Editing a nanobody against a CdiI immunity protein

The target is a CdiI immunity protein domain-containing protein from Gammaproteobacteria, possibly just one domain of it. All structures and binding outcomes here are computed predictions, and none has been measured in the lab.

Target sequence: MATFAFCDFDEALDVLRSAITEASITTLIDQIDQQFNAGYLDVSPAQWGHLASEVMVRLDHVRQSAPSV

Starting nanobody: EVQLVESGGGLVQPGGSLTLSCAASGFTSSYALTAWYRQAPGKKRELVAGIYSDGVTFYMDSVKGRFTISRDNAKNSVYLQMNSLRAEDTAVYYCATLRSRGLIYIVREELYDLWGQGTLVTVSS

Structure prediction before any mutation:
Amino acid sequence: MATFAFCDFDEALDVLRSAITEASITTLIDQIDQQFNAGYLDVSPAQWGHLASEVMVRLDHVRQSAPSV
Amino acid sequence: EVQLVESGGGLVQPGGSLTLSCAASGFTSSYALTAWYRQAPGKKRELVAGIYSDGVTFYMDSVKGRFTISRDNAKNSVYLQMNSLRAEDTAVYYCATLRSRGLIYIVREELYDLWGQGTLVTVSS
Repeated sequence: MATFAFCDFDEALDVLRSAITEASITTLIDQIDQQFNAGYLDVSPAQWGHLASEVMVRLDHVRQSAPSV
Repeated sequence: EVQLVESGGGLVQPGGSLTLSCAASGFTSSYALTAWYRQAPGKKRELVAGIYSDGVTFYMDSVKGRFTISRDNAKNSVYLQMNSLRAEDTAVYYCATLRSRGLIYIVREELYDLWGQGTLVTVSS
């Protein structure tokens, strides 16, 4: 699994929306948190809230659609 | 020592409204996130909404437009305004707090520092 380099909100949002498993969502969250804490991710407070909302939506969707494997 | 006390739960008719409160006693200056969870009988606990210390909010999809989370820093309290209530909103509602801002805490509820005792909301005709 490739490590993503996130520069801004749009990139982070796009990769979250592409995730189709809970494991990949969790991995992306960890990478986003790391980039944010390191100061490499340029997001506003409102954009952070949008990312948080997207995480909730994506998790709910994948958990309801639990894959066979 | 910080304690969280929920209040405002009760019985309400479908379409009705309730306001839940999560009051923090003691010292709270280090909190980065306060969230509301709920657990319906026979179901897993689910994150409903959260508010960061800077006022930024997020919501689960099914409550957007109906629930509003807000904060009053002077009272060390977080509120959940619940409107247009439905039978499926029936649950015990818990507030929880974190000292960290990370998105990982949306996934991992076991990492929250403090939880309240819960307040029951029943939506019934």

Residues are numbered sequentially along each chain, not by an antibody scheme. The nanobody sits against the target's helices. In its CDR3 loop, L103, I104, I106 and V107 cover a hydrophobic surface of target I29, I32, W48, L51, A52, V55 and L59, while R101 leans on target F36 and W48. In CDR2, Y52 meets target W48, V56 meets target P45, and F58 lies across target A52, S53 and M56.

1. What does R101->K do in CDR3? Result: predicted binding is about the same. Arginine rests on target F36 and W48, with a backbone hydrogen bond to the latter. Lysine keeps the charge, but its placement is too uncertain to interpret. The starting sequence remains the working design.

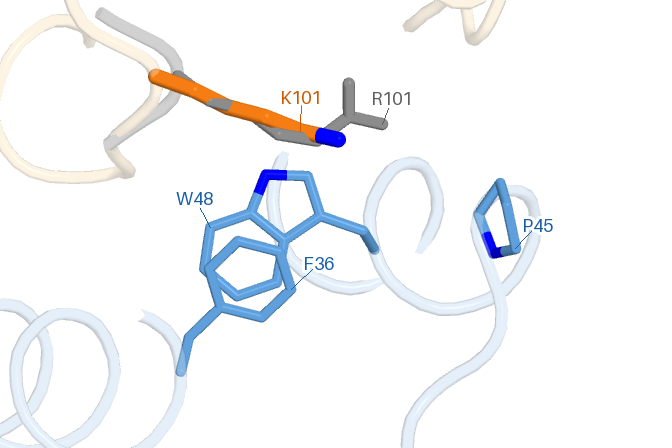
R101->K beside target F36, P45 and W48, with the old side chain gray, the new one orange and target residues blue. Throughout, dashed lines are the polar contacts of just the one model drawn; the description keeps to bonds found in a majority of the models.

2. How does T57->Q fare in CDR2? Result: the edit is computed to be neutral and is not kept. Threonine only grazes target G49 and S53, and the longer glutamine cannot be placed reliably.

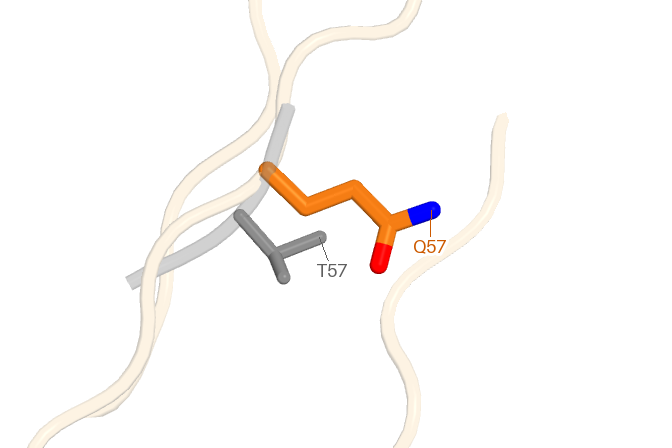
T57->Q, with no target residue close enough to draw.

3. What happens with V56->G and F58->Y in CDR2, plus L98->A in CDR3? Result: a large predicted gain. Glycine nearly lets go of target P45, and binder D54 settles against that proline. Tyrosine covers the same target residues as phenylalanine, position 98 has no lasting contact either way, and binder Y52 loses its hydrogen bond to target W48. Glycine may let the loop sit more comfortably, but no single edit can take the credit. All three enter the working design.

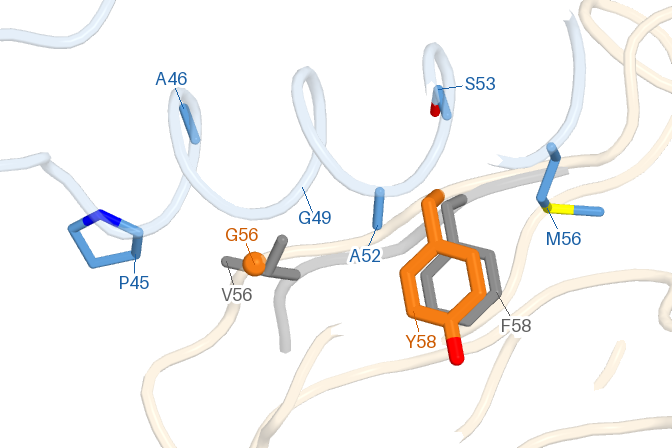
F58->Y and V56->G near target P45, A52, S53 and M56.

4. What about D54->V and G56->I in CDR2, with V107->A in CDR3? Result: predicted binding is weaker. Position 54 leaves target P45 as isoleucine takes up that contact. Position 107, previously in light contact, gains a backbone hydrogen bond to target R63. Meanwhile binder L103 loses target I29 and I32, and binder Y58 loses target S53. The lost packing may outweigh the new bond, and the candidate is dropped.

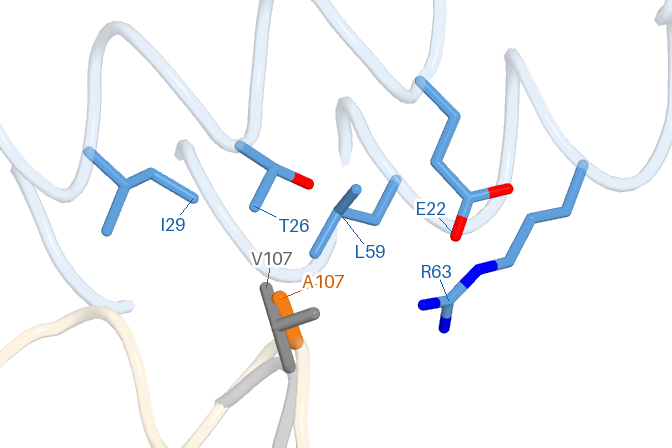
V107->A among target E22, T26, I29, L59 and R63.

5. Does G55->E in CDR2 matter? Result: predicted binding is essentially unchanged. Neither glycine nor glutamate holds a contact with the target, so the new charge appears to have no partner. Glycine stays.

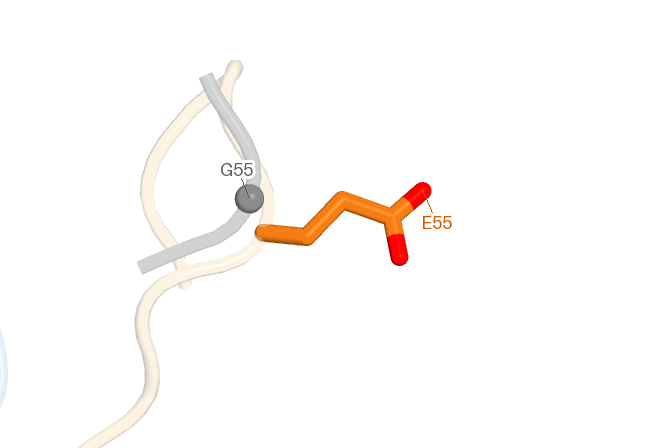
G55->E, with no target residue near enough to show.

6. How does L103->F play out in CDR3? Result: it is expected to hurt. Leucine nestles among target I29, I32, W48, L51 and A52. Phenylalanine keeps those neighbors and the backbone hydrogen bond to target D33, and also reaches target V55. The contacts alone do not explain the loss, though a rigid ring may fit this patch less well. Leucine is retained.

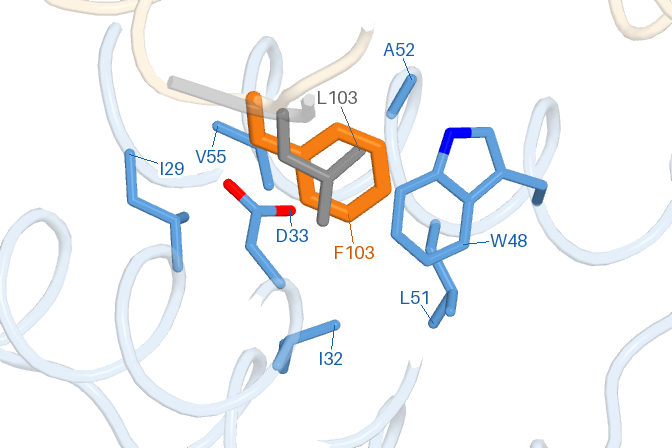
L103->F amid target I29, I32, D33, W48, L51, A52 and V55.

7. What comes of V107->Y in CDR3? Result: no clear predicted change. Valine brushes target T26, I29, L59 and R63, whereas tyrosine rests properly on T26. That contact seems to add little, and the working design keeps valine.

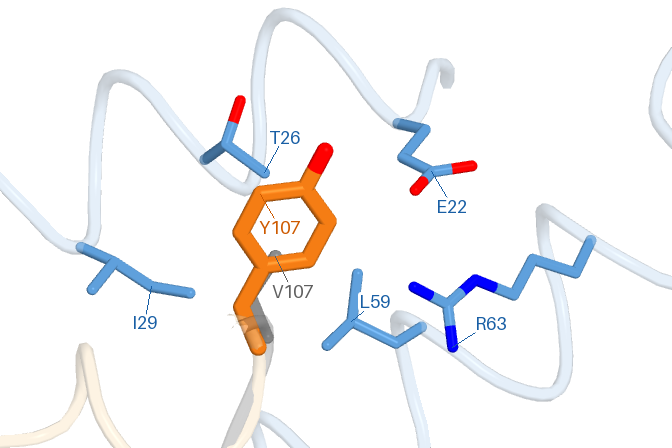
V107->Y near target T26, I29, L59 and R63.

8. What if Y52->S in CDR2 joins R101->V and I106->L in CDR3? Result: the set is computed to be unfavorable. Serine gives up tyrosine's contact with target W48, position 101 shifts from target F36 to W48, and leucine matches isoleucine on target A52, V55 and M56. Losing the aromatic ring is a plausible cause, though it is not isolated here. None of the edits is kept.

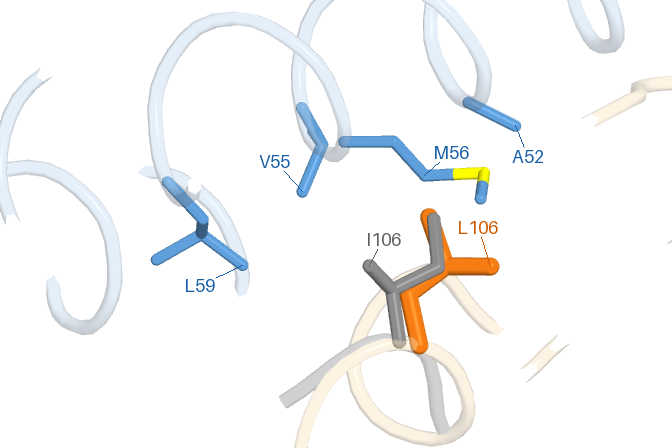
I106->L against target A52, V55, M56 and L59.

9. What does R101->P do in CDR3? Result: predicted binding is stronger. Proline keeps arginine's contact with target F36 and restores the backbone hydrogen bond to target W48 seen at the start, although binder L103 loses target I32. Proline restricts the backbone, which may hold the loop in a shape suited to these aromatic residues. It joins the working design.

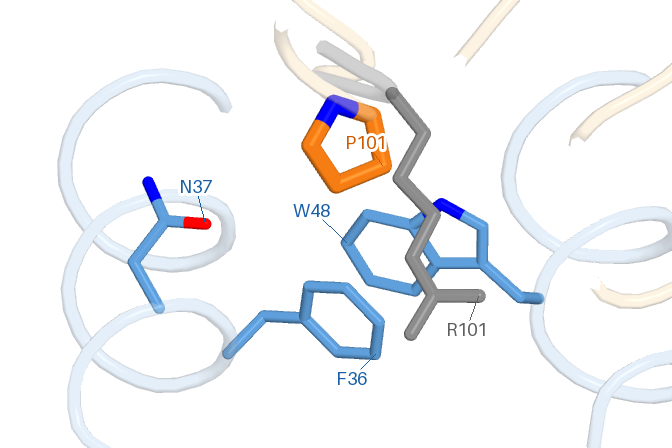
R101->P beside target F36, N37 and W48.

10. How does Y52->L fare in CDR2? Result: a predicted loss. Leucine still touches target W48, and binder L103 regains target I32, but binder P101 loses its backbone bond to W48. A flat ring may suit the neighboring tryptophan better than a branched chain does. Tyrosine stays.

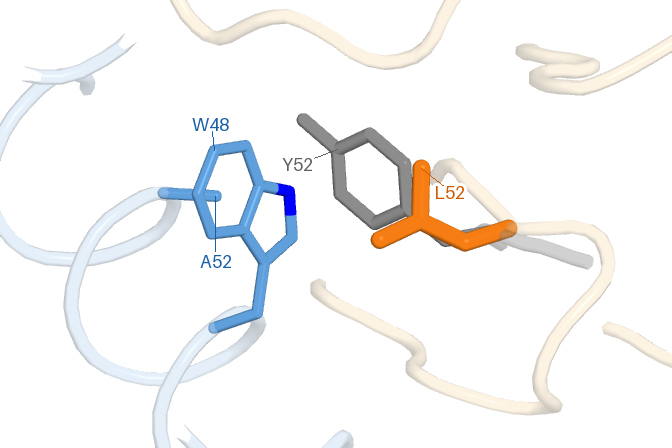
Y52->L next to target W48 and A52.

11. What follows from S30->N in CDR1, G56->V in CDR2 and I104->R in CDR3? Result: predicted binding is much weaker. Position 30 stays clear of the target. Valine presses on target P45, which glycine only skims, and binder Y58 loses target S53. Arginine trades isoleucine's contact with target I29 for a salt bridge to target D33, while binder V107 picks up I29. These contacts do not reveal which edit is responsible, and the candidate is set aside.

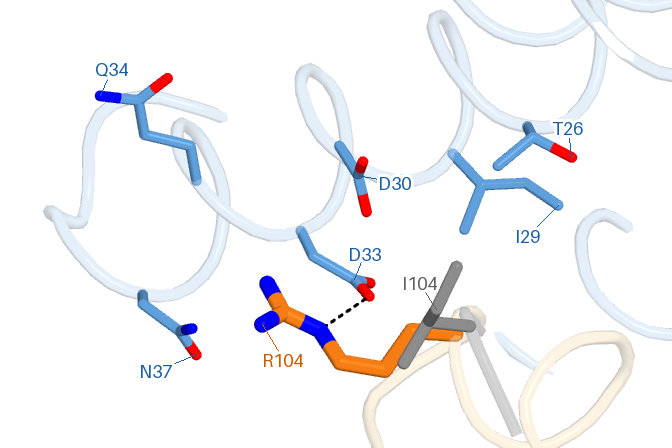
I104->R near target I29, D30, D33 and N37.

12. What about G56->V and Y58->F in CDR2, with S100->T in CDR3? Result: together they are expected to hurt. Valine takes over target P45 from binder D54. Phenylalanine holds target A52 and M56 but not S53, and threonine loses serine's faint touch on target N37. Undoing the earlier CDR2 edits may unsettle that loop, so far as a combined change can tell. The working design stands.

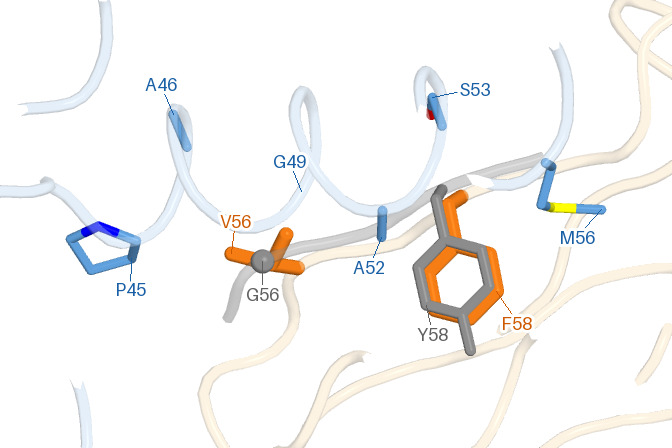
Y58->F and G56->V near target P45, A52, S53 and M56.

13. What does I104->R do alone? Result: a large predicted gain. Isoleucine's contact with target I29 goes, but arginine keeps the backbone bond to target D33, lies along that aspartate and forms a salt bridge with it. Binder Y52 also spreads onto target P45, G49 and A52. Charge pairing and this closer fit likely outweigh losing binder P101's bond to target W48 and binder I106's contact with target M56. The edit is carried forward, and the loss in candidate 11 now points to its companions, most plausibly G56->V.

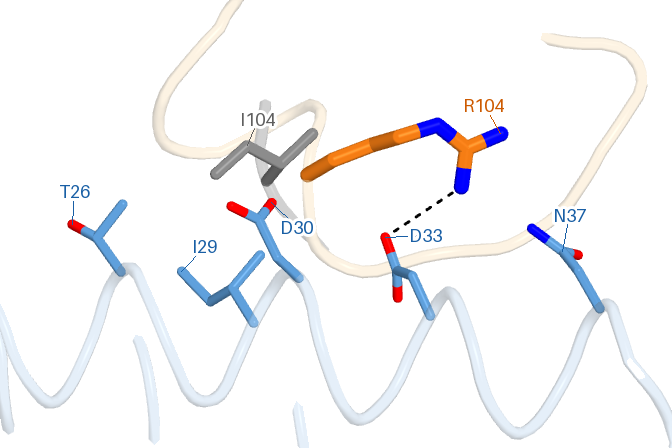
I104->R with target T26, I29, D30, D33 and N37.

14. How do D54->S and Y59->F in CDR2 combine with R104->S in CDR3? Result: they are computed to be strongly unfavorable. Position 54 still meets target P45, and position 59 remains marginal. Serine at 104 hydrogen-bonds to target D33 but cannot pair with its charge, and binder Y52 slips off target P45 and G49. The missing salt bridge is the likeliest cost, despite some contacts gained elsewhere in CDR3. All three edits are discarded.

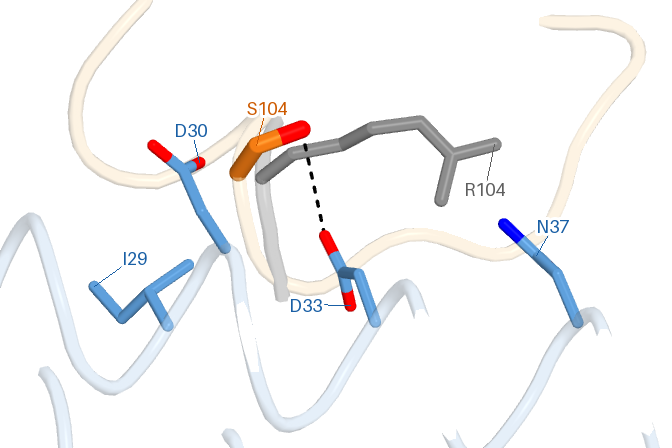
R104->S near target I29, D30, D33 and N37.

15. What happens with P101->L in CDR3? Result: predicted binding weakens. Leucine touches target F36 and W48 just as proline does, but binder Y52 loses target P45 and binder L103 loses target V55. This fits the idea that proline contributes through loop shape, and it remains in place.

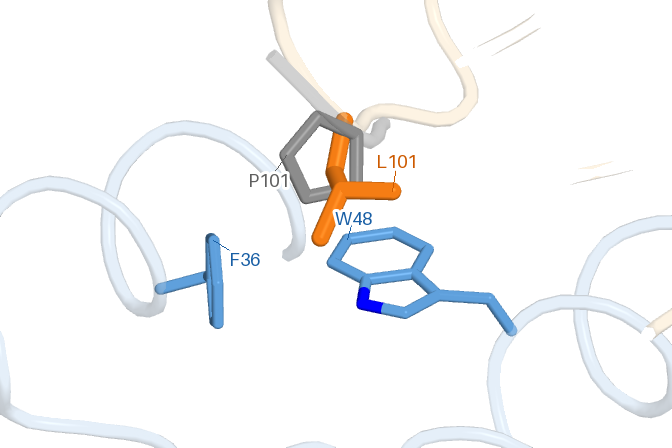
P101->L beside target F36 and W48.

16. How does Y52->W play out in CDR2? Result: a large predicted loss. Tryptophan keeps target P45 and W48 but loses G49 and A52. Binder L103 and R104 also lose packing against target V55 and D33, respectively. The larger ring may be too bulky to lie close to the helix, and the edit is dropped.

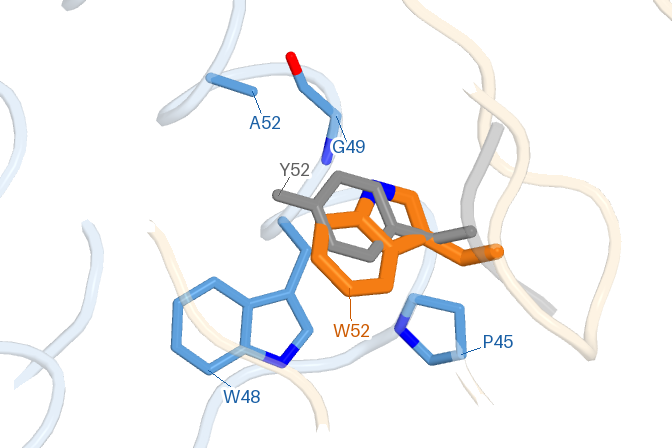
Y52->W against target P45, W48, G49 and A52.

17. What comes of Y52->F and S53->I in CDR2, plus G102->I in CDR3? Result: the set is expected to hurt badly. Phenylalanine retains target W48 and A52 but loses P45 and G49, and binder position 53 drifts from target P45. Isoleucine at 102 presses on target D33, which glycine only brushes. CDR3 gains some contacts, but binder L103 loses target I29 and I32, perhaps because the added bulk shifts the loop. The causes cannot be separated, and nothing is kept.

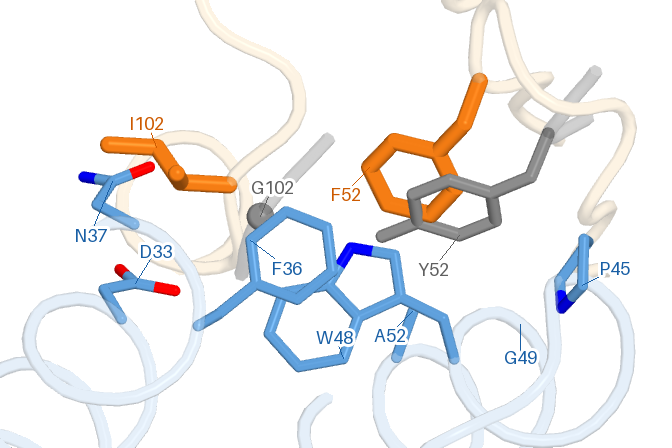
Y52->F and G102->I near target D33, F36, P45, W48, G49 and A52.

The best design overall is candidate 13, which carries V56->G, F58->Y, L98->A, R101->P and I104->R. Its predicted binding is far stronger than that of the start, and its interface is modelled with confidence.

Final nanobody: EVQLVESGGGLVQPGGSLTLSCAASGFTSSYALTAWYRQAPGKKRELVAGIYSDGGTYYMDSVKGRFTISRDNAKNSVYLQMNSLRAEDTAVYYCATARSPGLRYIVREELYDLWGQGTLVTVSS

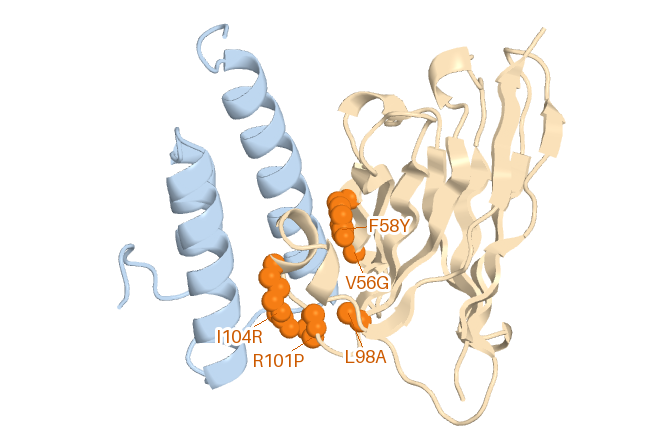
The final complex, with the target pale blue, the binder pale orange and side chains that differ from the start as orange spheres.

Against this target, the predictions favor a hydrophobic center with positive charge beside it. Binder L103 carries that center, supported by I106 on target A52 and V55 and by V107 on target I29. Arginine at binder position 104 pairs with target D33, the clearest gain from a single edit, and binder R108 pairs with target D30. Proline at binder 101 suits target F36 and W48, while tyrosine at binder 52 fits along target P45, W48, G49 and A52. Glycine at binder 56 and tyrosine at 58 also appear favored, though only combined edits support them.

On the binder, the predictions argue against phenylalanine at 103, leucine at 101, and leucine or tryptophan at 52. With less certainty, they also disfavor branched side chains at 56 and giving up the positive charge at 104.